# Side-chain variation in a minibinder against a DUF433 protein

Target, a DUF433 domain-containing protein from Nostocales: MSHPNLYTLVDAAKFILNEIAAHPDFIALEYYPDLTIGDAQTALSYLKDELEDNQQLSIVPETSANNK

Starting design, a 91-residue minibinder: SIRREIIRLAEEIIRLSEEIAEVGDFAERAKQLLRDLMNVMRGLIREVRENSGRSRRILRLTRHILRIIVRALREILAFIRRQRRRREAAQ

Here is the predicted structure of the unmutated complex.
Amino acid sequence: MSHPNLYTLVDAAKFILNEIAAHPDFIALEYYPDLTIGDAQTALSYLKDELEDNQQLSIVPETSANNK
Amino acid sequence: SIRREIIRLAEEIIRLSEEIAEVGDFAERAKQLLRDLMNVMRGLIREVRENSGRSRRILRLTRHILRIIVRALREILAFIRRQRRRREAAQ
């Protein structure tokens, strides 16, 4: 944690994207792609689990179909 | 390789963020957010180049997240350009 690691950088990017999506200038443009942001949140959650737990077996996540 | 793809995606995010800031008529805070995103992407490129120990699964997840971000930025840029075109047509 003494240097920005991969998780911290990706999490920062997600946070900034959320701030952009909430800004009035961008809201005025929107129909907002909820599925795209939801997919990013889901993927970030998996990344967090992989980095923090270190015991993440790929076959354990609820998306075990990823093994096919 | 997956690392090359991640670097390419991060570079695309930088390019898109710069273009959005250029073509949009944004408040200073919105421009600052785009600039901050560019800086985070530069840090990510450095991290990927220097860190050879990340698992293939971590790299695939990172690539997926960056692809989603690129898509979101492309949609934002397209909407900005459409709004500009509509304003010019209404004159």
């Amino acid at each position: 944690m003494s240097h920005p690691n991969l998780y911290t950088l990706v999490d920062a990017a997600k946070f900034i994207l959320n701030e952009i999506a909430a800004h009035p200038d961008f809201i005025a443009l929107e129909y907002y792609p909820d599925l795209t942001i939801g997919d990013a949140q889901t993927a970030l959650s998996y990344l967090k689990d992989e980095l923090e737990d270190n015991q993440q077996l790929s076959i354990v996540p609820e998306t075990s179909a990823n093994n096919k | 390789s997956i690392r090359r793809e991640i670097i390419r995606l991060a570079e695309e995010i930088i390019r898109l963020s710069e273009e959005i800031a250029e073509v949009g008529d944004f408040a200073e805070r919105a421009k600052q957010l785009l600039r901050d995103l560019m800086n985070v992407m530069r840090g990510l490129i450095r991290e990927v180049r220097e860190n050879s120990g990340r698992s293939r699964r971590i790299l695939r997840l990172t690539r997926h997240i960056l692809r989603i971000i690129v898509r979101a930025l492309r949609e934002i840029l397209a909407f900005i350009r459409r709004q500009r075109r509509r304003r010019e047509a209404a004159q």

The site is largely helical, with leucines, isoleucines and alanines interspersed among acidic residues. Binder helix 2 follows the target from Leu6 to Phe26, and the loop before it meets target Asp25 and Phe26. Helix 3 runs along target Thr36 to Leu51 and reaches Leu29 to Tyr31. All structures and binding outcomes here are computed, and none has been measured. Each variant is built on and compared with the running best, initially the starting design.

## Ile68 to Leu and Ile80 to Ala

On helix 3, Ile68 rests against target Thr36, Asp39 and Ala40, and Ile80 against target Leu29. Introduced together, these mutations improve predicted affinity, and both are carried forward. Leu68 keeps Asp39 and Ala40, Ala80 still reaches Leu29, and binder Arg29 loses its salt bridge to target Glu19. These contacts do not explain the gain.

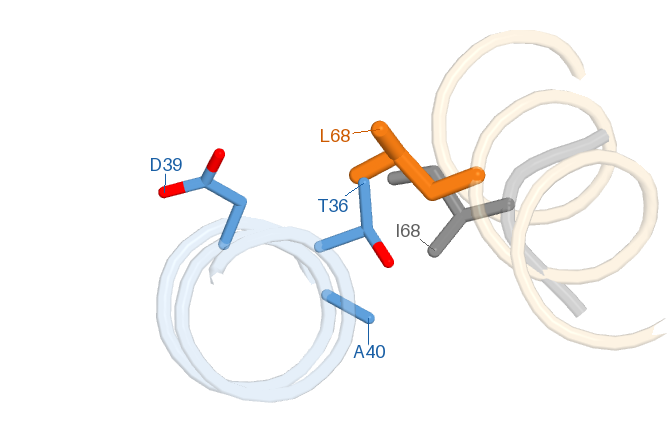
Ile68 to Leu, with the old side chain gray, the new one orange, and target Thr36, Asp39 and Ala40 blue. Dashes in these pictures mark polar contacts in a single prediction; a bond that most other predictions lack is treated as absent in the text.

## Ile58 to Ser and Leu61 to Phe

Early in helix 3, Ile58 meets target Leu47 and Leu51, while Leu61 meets Tyr46, Leu47 and Glu50. So mutated, the binder is predicted to bind far less strongly. No reliable pose emerges; serine may leave the target leucines uncovered, or the ring may crowd them.

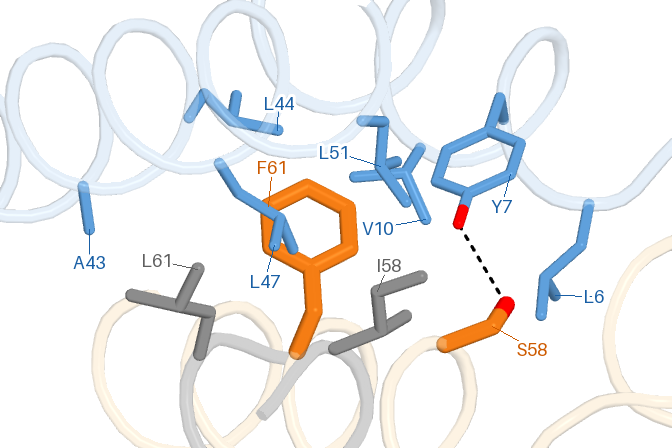
Ile58 to Ser and Leu61 to Phe, with target Leu44, Leu47 and Leu51.

## Phe26 to Asn and Ile58 to Met

Binder loop residue Phe26 lies against target Asp25, Phe26 and Leu29, and Ile58 covers target Leu47 and Leu51. The prediction flags a possible large loss of affinity. The complex cannot be modelled with confidence, perhaps because asparagine gives up nonpolar surface or flexible methionine fits poorly.

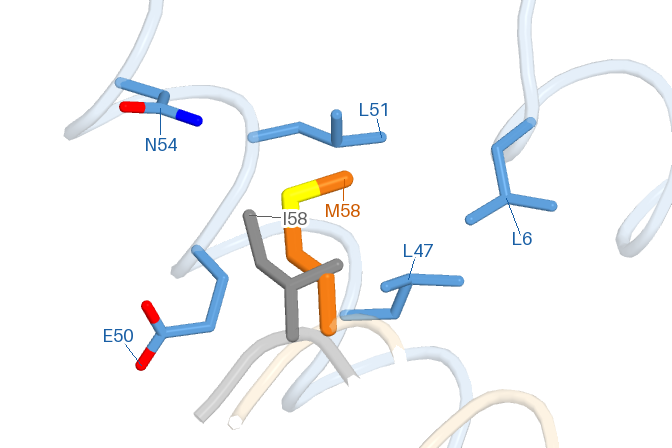
Ile58 to Met beside target Leu47, Glu50 and Leu51.

## Phe26 to Arg and Leu33 to Phe

The same loop phenylalanine changes alongside Leu33, which contacts target Glu19, Ile20 and His23 from helix 2. For this variant, the modelled interface binds worse. Arg26 only grazes target Asp25, and Phe33 loses His23. Nonpolar contact probably serves the loop better than a positive charge near the aspartate.

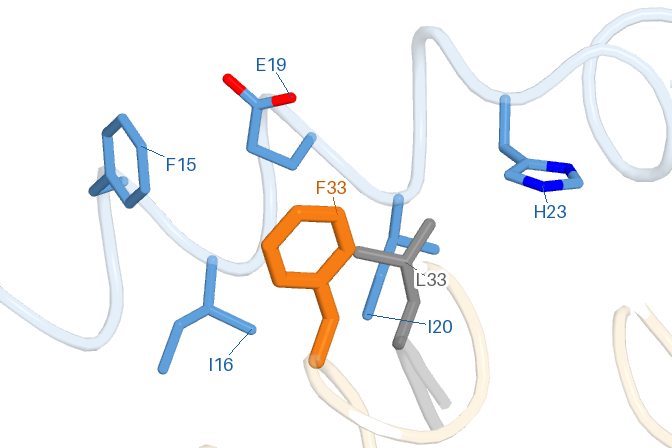
Leu33 to Phe beside target Glu19, Ile20 and His23.

## Phe26 to Leu and Leu44 to His

Binder Phe26 spans target Asp25, Phe26 and Leu29, whereas Leu44 on helix 2 merely brushes target Leu6 and Leu9. Binding is expected to decrease relative to the running best. His44 contacts Leu9, but Leu26 retains only target Phe26, and binder Leu33 loses target His23. Leucine may be too small to replace the ring.

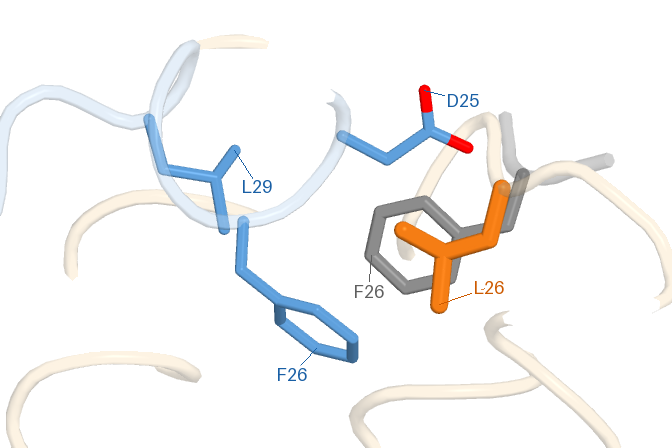
Phe26 to Leu, with target Asp25, Phe26 and Leu29.

## Arg54 to Lys and Leu68 to Ile

Arg54, in the loop before helix 3, touches target Leu6, and Leu68 touches target Asp39 and Ala40. These mutations roughly conserve predicted affinity and are not kept. Both positions retain their partners, as suits conservative exchanges, and a new hydrogen bond from binder Glu47 to target His3 brings no evident benefit.

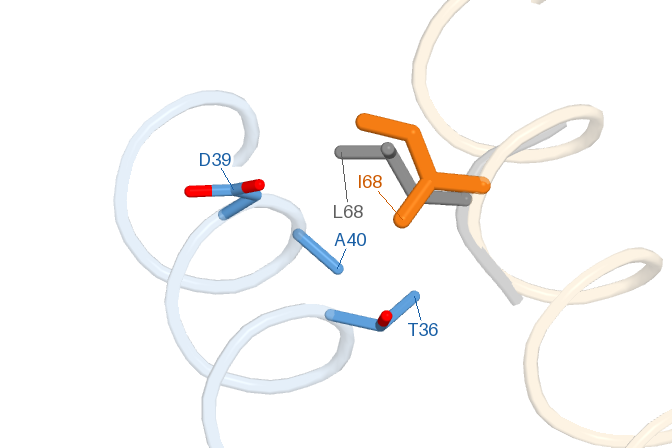
Leu68 to Ile beside target Thr36, Asp39 and Ala40.

## Ile65 to Leu and Ala80 to Leu

Midway along helix 3, Ile65 sits against target Ala43, Leu44 and Leu47; Ala80 meets target Leu29. With leucine at both positions, the binder is expected to bind much less strongly. Its placement becomes uncertain. Since both residues remain hydrophobic, shape or bulk is the likelier cause.

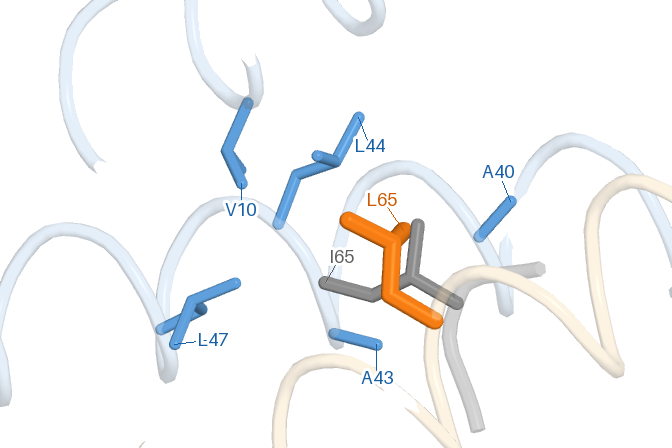
Ile65 to Leu, with target Ala43, Leu44 and Leu47.

## Ala30 to His and Ala72 to Arg

Ala30 on helix 2 contacts target His23, and Ala72 on helix 3 lightly touches target Thr36. The calculation points to a possible steep fall in affinity. No dependable pose results, and one or both large polar side chains may prevent the helices from approaching closely.

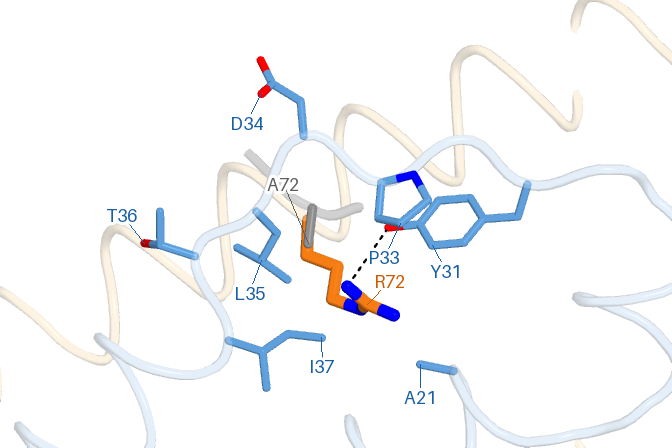
Ala72 to Arg near target Tyr31, Thr36 and Ile37.

## Leu33 to Ser and Glu75 to Phe

Leu33 covers target Glu19, Ile20 and His23, while Glu75 on helix 3 has no consistent partner. This variant's interface is predicted to bind far worse. The model settles on no clear arrangement, but the loss of leucine's nonpolar surface is a plausible cause.

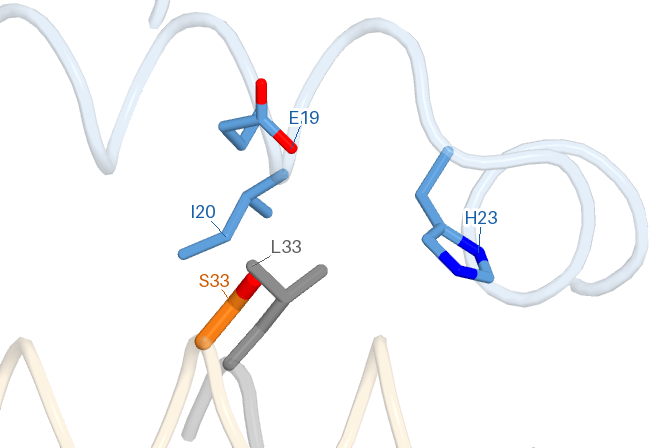
Leu33 to Ser, with target Glu19, Ile20 and His23.

## Ile20 to Val and Ala30 to Asn

Binder Ile20 on helix 1 grazes target Phe26, and Ala30 meets target His23. With both mutations, binding is expected to decrease. Val20 still grazes its partner, while Asn30 adds contact with target Phe26 and a hydrogen bond to Asp25. Binder Glu75 also bonds to target Thr36, but Leu33 loses target His23. The new hydrogen bonds may not repay the cost of displacing water.

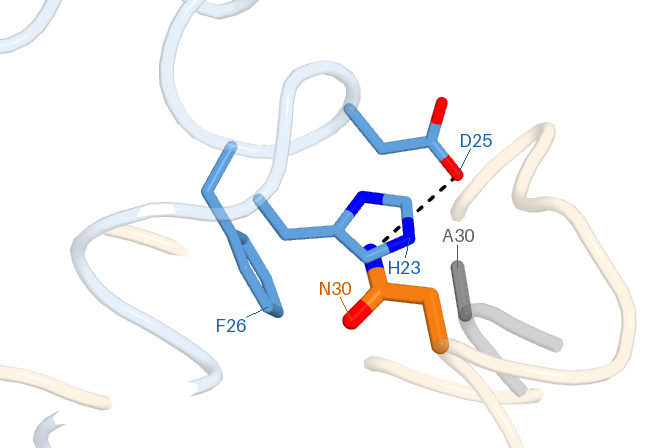
Ala30 to Asn beside target His23, Asp25 and Phe26.

## Phe26 to Met and Phe79 to Ala

Binder Phe26 contacts target Asp25, Phe26 and Leu29, and Phe79, late in helix 3, contacts target Leu29, Glu30 and Tyr31. The pair leaves predicted affinity about unchanged and is not retained. Met26 keeps Asp25 and Phe26, while Ala79 keeps only Leu29, suggesting that neither binder ring is indispensable.

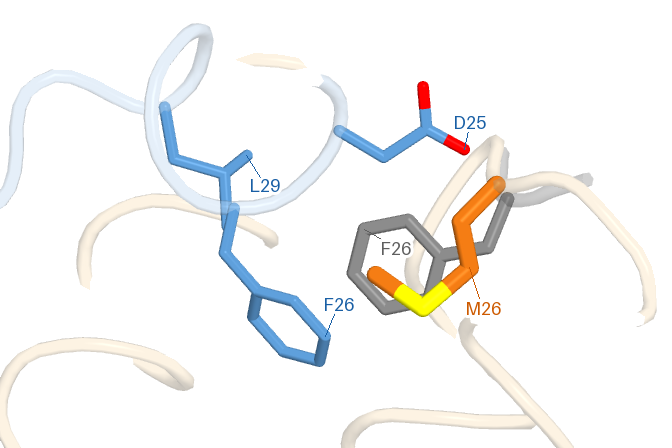
Phe26 to Met, with target Asp25, Phe26 and Leu29.

## Ala27 to Leu and Leu37 to Val

The backbone of loop residue Ala27 hydrogen-bonds to target Asp25, and Leu37 on helix 2 meets target Ile16. Mutated this way, the binder is predicted to bind far more weakly. No trustworthy pose is found; leucine might disturb the loop, or valine might fall short of Ile16.

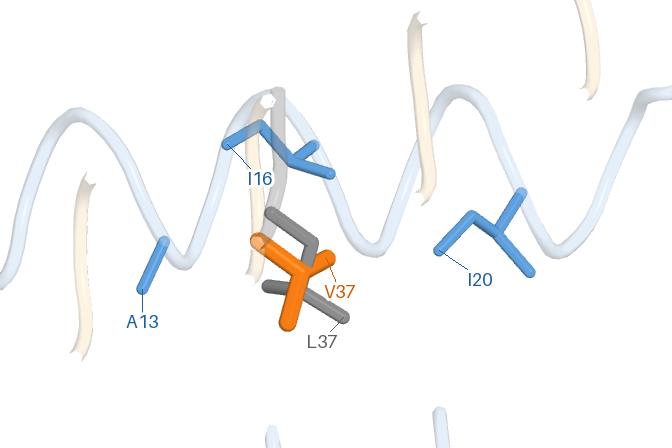
Leu37 to Val near target Ala13, Ile16 and Ile20.

## Leu33 to Ile and Ala72 to Ile

Leu33 lies against target Glu19, Ile20 and His23, and Ala72 just reaches target Thr36. The prediction suggests little or no change in affinity, so the running best stands. Ile33 adds target Phe26, Ile72 engages Thr36 and Ile37, and binder Ala30 shifts from target His23 to Asp25. The isoleucines seem to fit without net benefit.

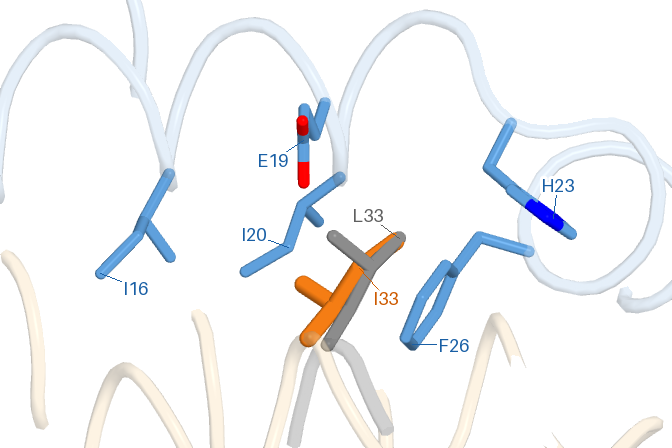
Leu33 to Ile, with target Glu19, Ile20, His23 and Phe26.

## Leu33 to Lys and Leu61 to Phe

These leucines cover separate target patches, Leu33 around Ile20 and Leu61 around Leu47. For this variant, computed binding is far worse, with no well-defined complex. Although lysine could pair with target Glu19, placing its charge against Ile20 may be costly, and the ring at 61 may also interfere.

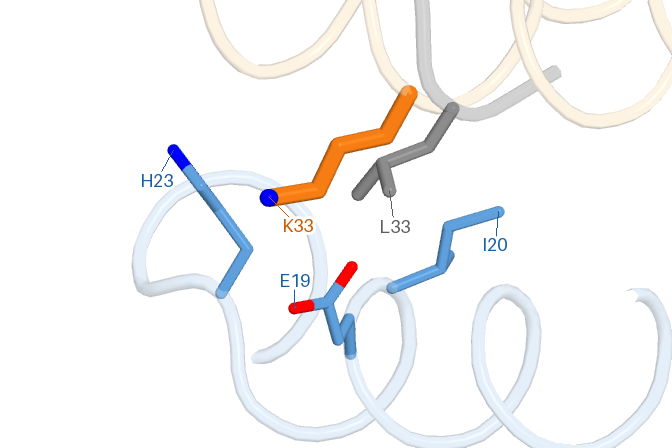
Leu33 to Lys beside target Glu19, Ile20 and His23.

## Leu34 to Arg and Leu61 to Phe

Leu34 on helix 2 contacts target Phe26, and Leu61 contacts target Tyr46, Leu47 and Glu50. Binding is expected to drop far below that of the running best, and the pose is again unresolved. Phe61 recurs in three large losses, which suggests crowding, but each time its companion mutation also replaces a hydrophobic interface residue.

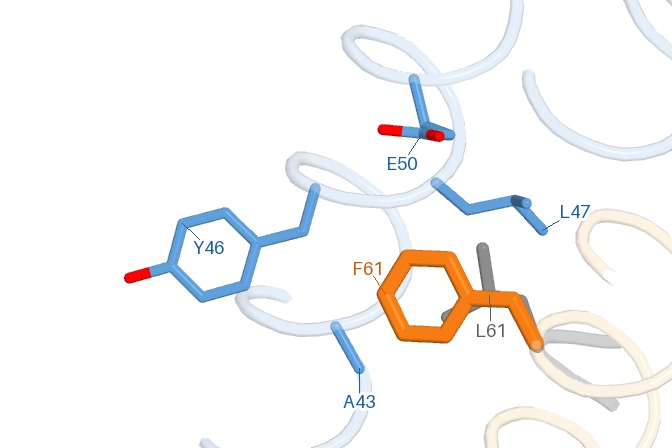
Leu61 to Phe, with target Tyr46, Leu47 and Glu50.

## Arg29 to Ser and Arg54 to Ile

Arg29 on helix 2 has no stable partner in the running best, and Arg54 touches target Leu6. Together the mutations improve predicted affinity, and both are carried forward. Ser29 hydrogen-bonds to target His23, while Ile54 offers Leu6 a wholly nonpolar neighbour. Either could account for the gain.

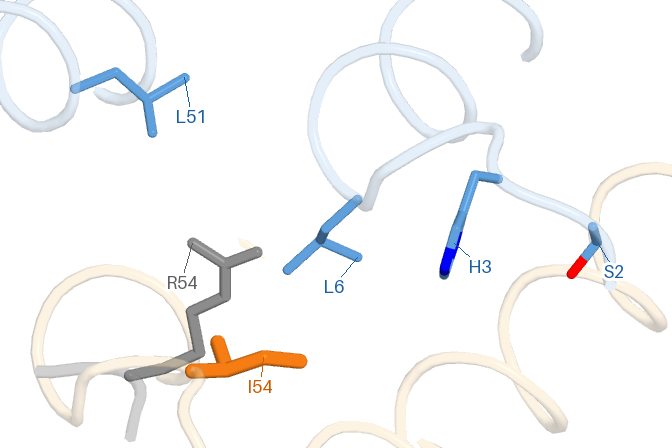
Arg54 to Ile near target His3, Leu6 and Leu51.

## Arg57 to Tyr and Ile65 to Ala

On helix 3, Arg57 forms a salt bridge with target Glu50, and Ile65 meets target Ala43, Leu44 and Leu47. So mutated, the binder is predicted to bind far more strongly and becomes the running best. Tyr57 lies against Glu50 and hydrogen-bonds to target Tyr46. Ala65 gives up Leu47, while binder Ile69 gains Leu44. Alanine may let the helix settle closer, though its effect cannot be separated from tyrosine's.

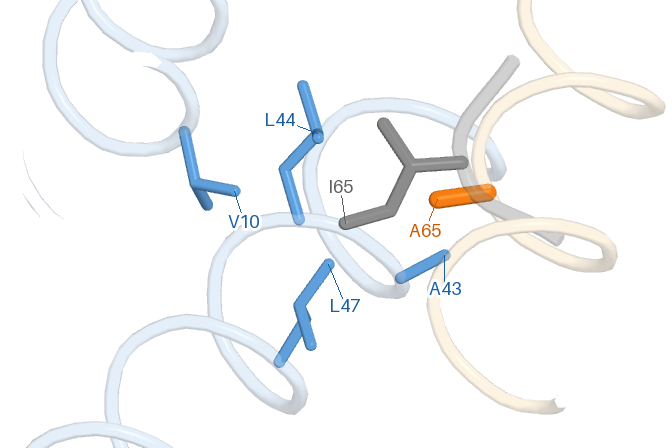
Ile65 to Ala beside target Ala43, Leu44 and Leu47.

## Leu68 to Ile and Ala72 to Leu

Leu68 contacts target Asp39 and Ala40, and Ala72 now rests against target Thr36 and Ile37. The prediction flags a possible loss of affinity, and neither mutation is kept. Both positions retain their partners, and binder Glu75 gains a hydrogen bond to Thr36. However, binder Leu37, Ala65 and Phe79 lose target Ile16, Leu44 and Tyr32, respectively, so the added bulk may shift the binder.

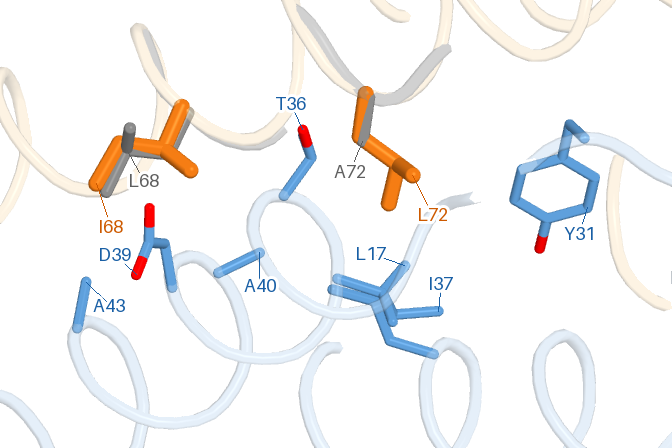
Leu68 to Ile and Ala72 to Leu, with target Thr36, Ile37, Asp39 and Ala40.

## The resulting design and the target's preferences

The best design carries Arg29 to Ser, Arg54 to Ile, Arg57 to Tyr, Ile65 to Ala, Ile68 to Leu and Ile80 to Ala. Its interface is modelled with confidence, and its predicted binding is far better than that of the start.

Final sequence: SIRREIIRLAEEIIRLSEEIAEVGDFAESAKQLLRDLMNVMRGLIREVRENSGISRYILRLTRHALRLIVRALREILAFARRQRRRREAAQ

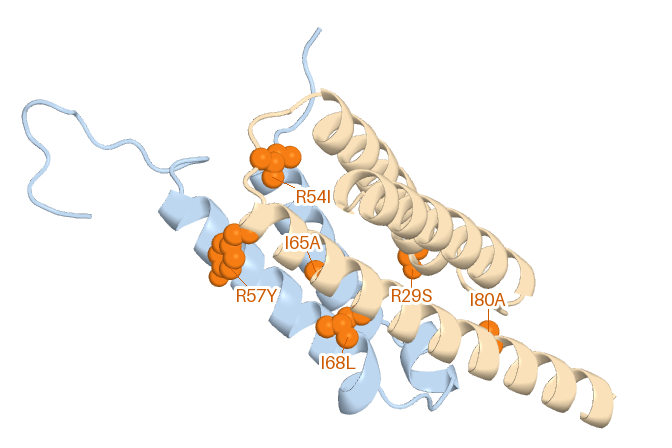
The final complex, with the target pale blue, the binder pale orange and side chains that differ from the start as orange spheres.

The predictions favor nonpolar binder residues along both contacting helices: leucine or isoleucine at 33 against target Ile20, Leu34 and Leu37 against target Phe26 and Ile16, and Ile58 and Leu61 around target Leu47. Phenylalanine or methionine suits binder position 26, and leucine suits 68, although isoleucine can be tolerated there. Alanine is favored at 30, 65, 72 and 80, with isoleucine accepted at 72 in one pairing. The favored polar contacts are Ser29 with target His23 and Tyr57 with target Tyr46, alongside nonpolar Ile54 at target Leu6. Neither starting salt bridge appears essential.

The predictions disfavor polar or charged replacements at binder positions 26, 33, 34 and 58, and large polar residues at 30 and 72. They also count against leucine at 26 or 65, valine at 37 and phenylalanine at 61. Because every mutation comes in a pair, these preferences remain inferences. Overall, the predictions favor a close fit of nonpolar side chains over simply adding bulk or hydrogen bonds.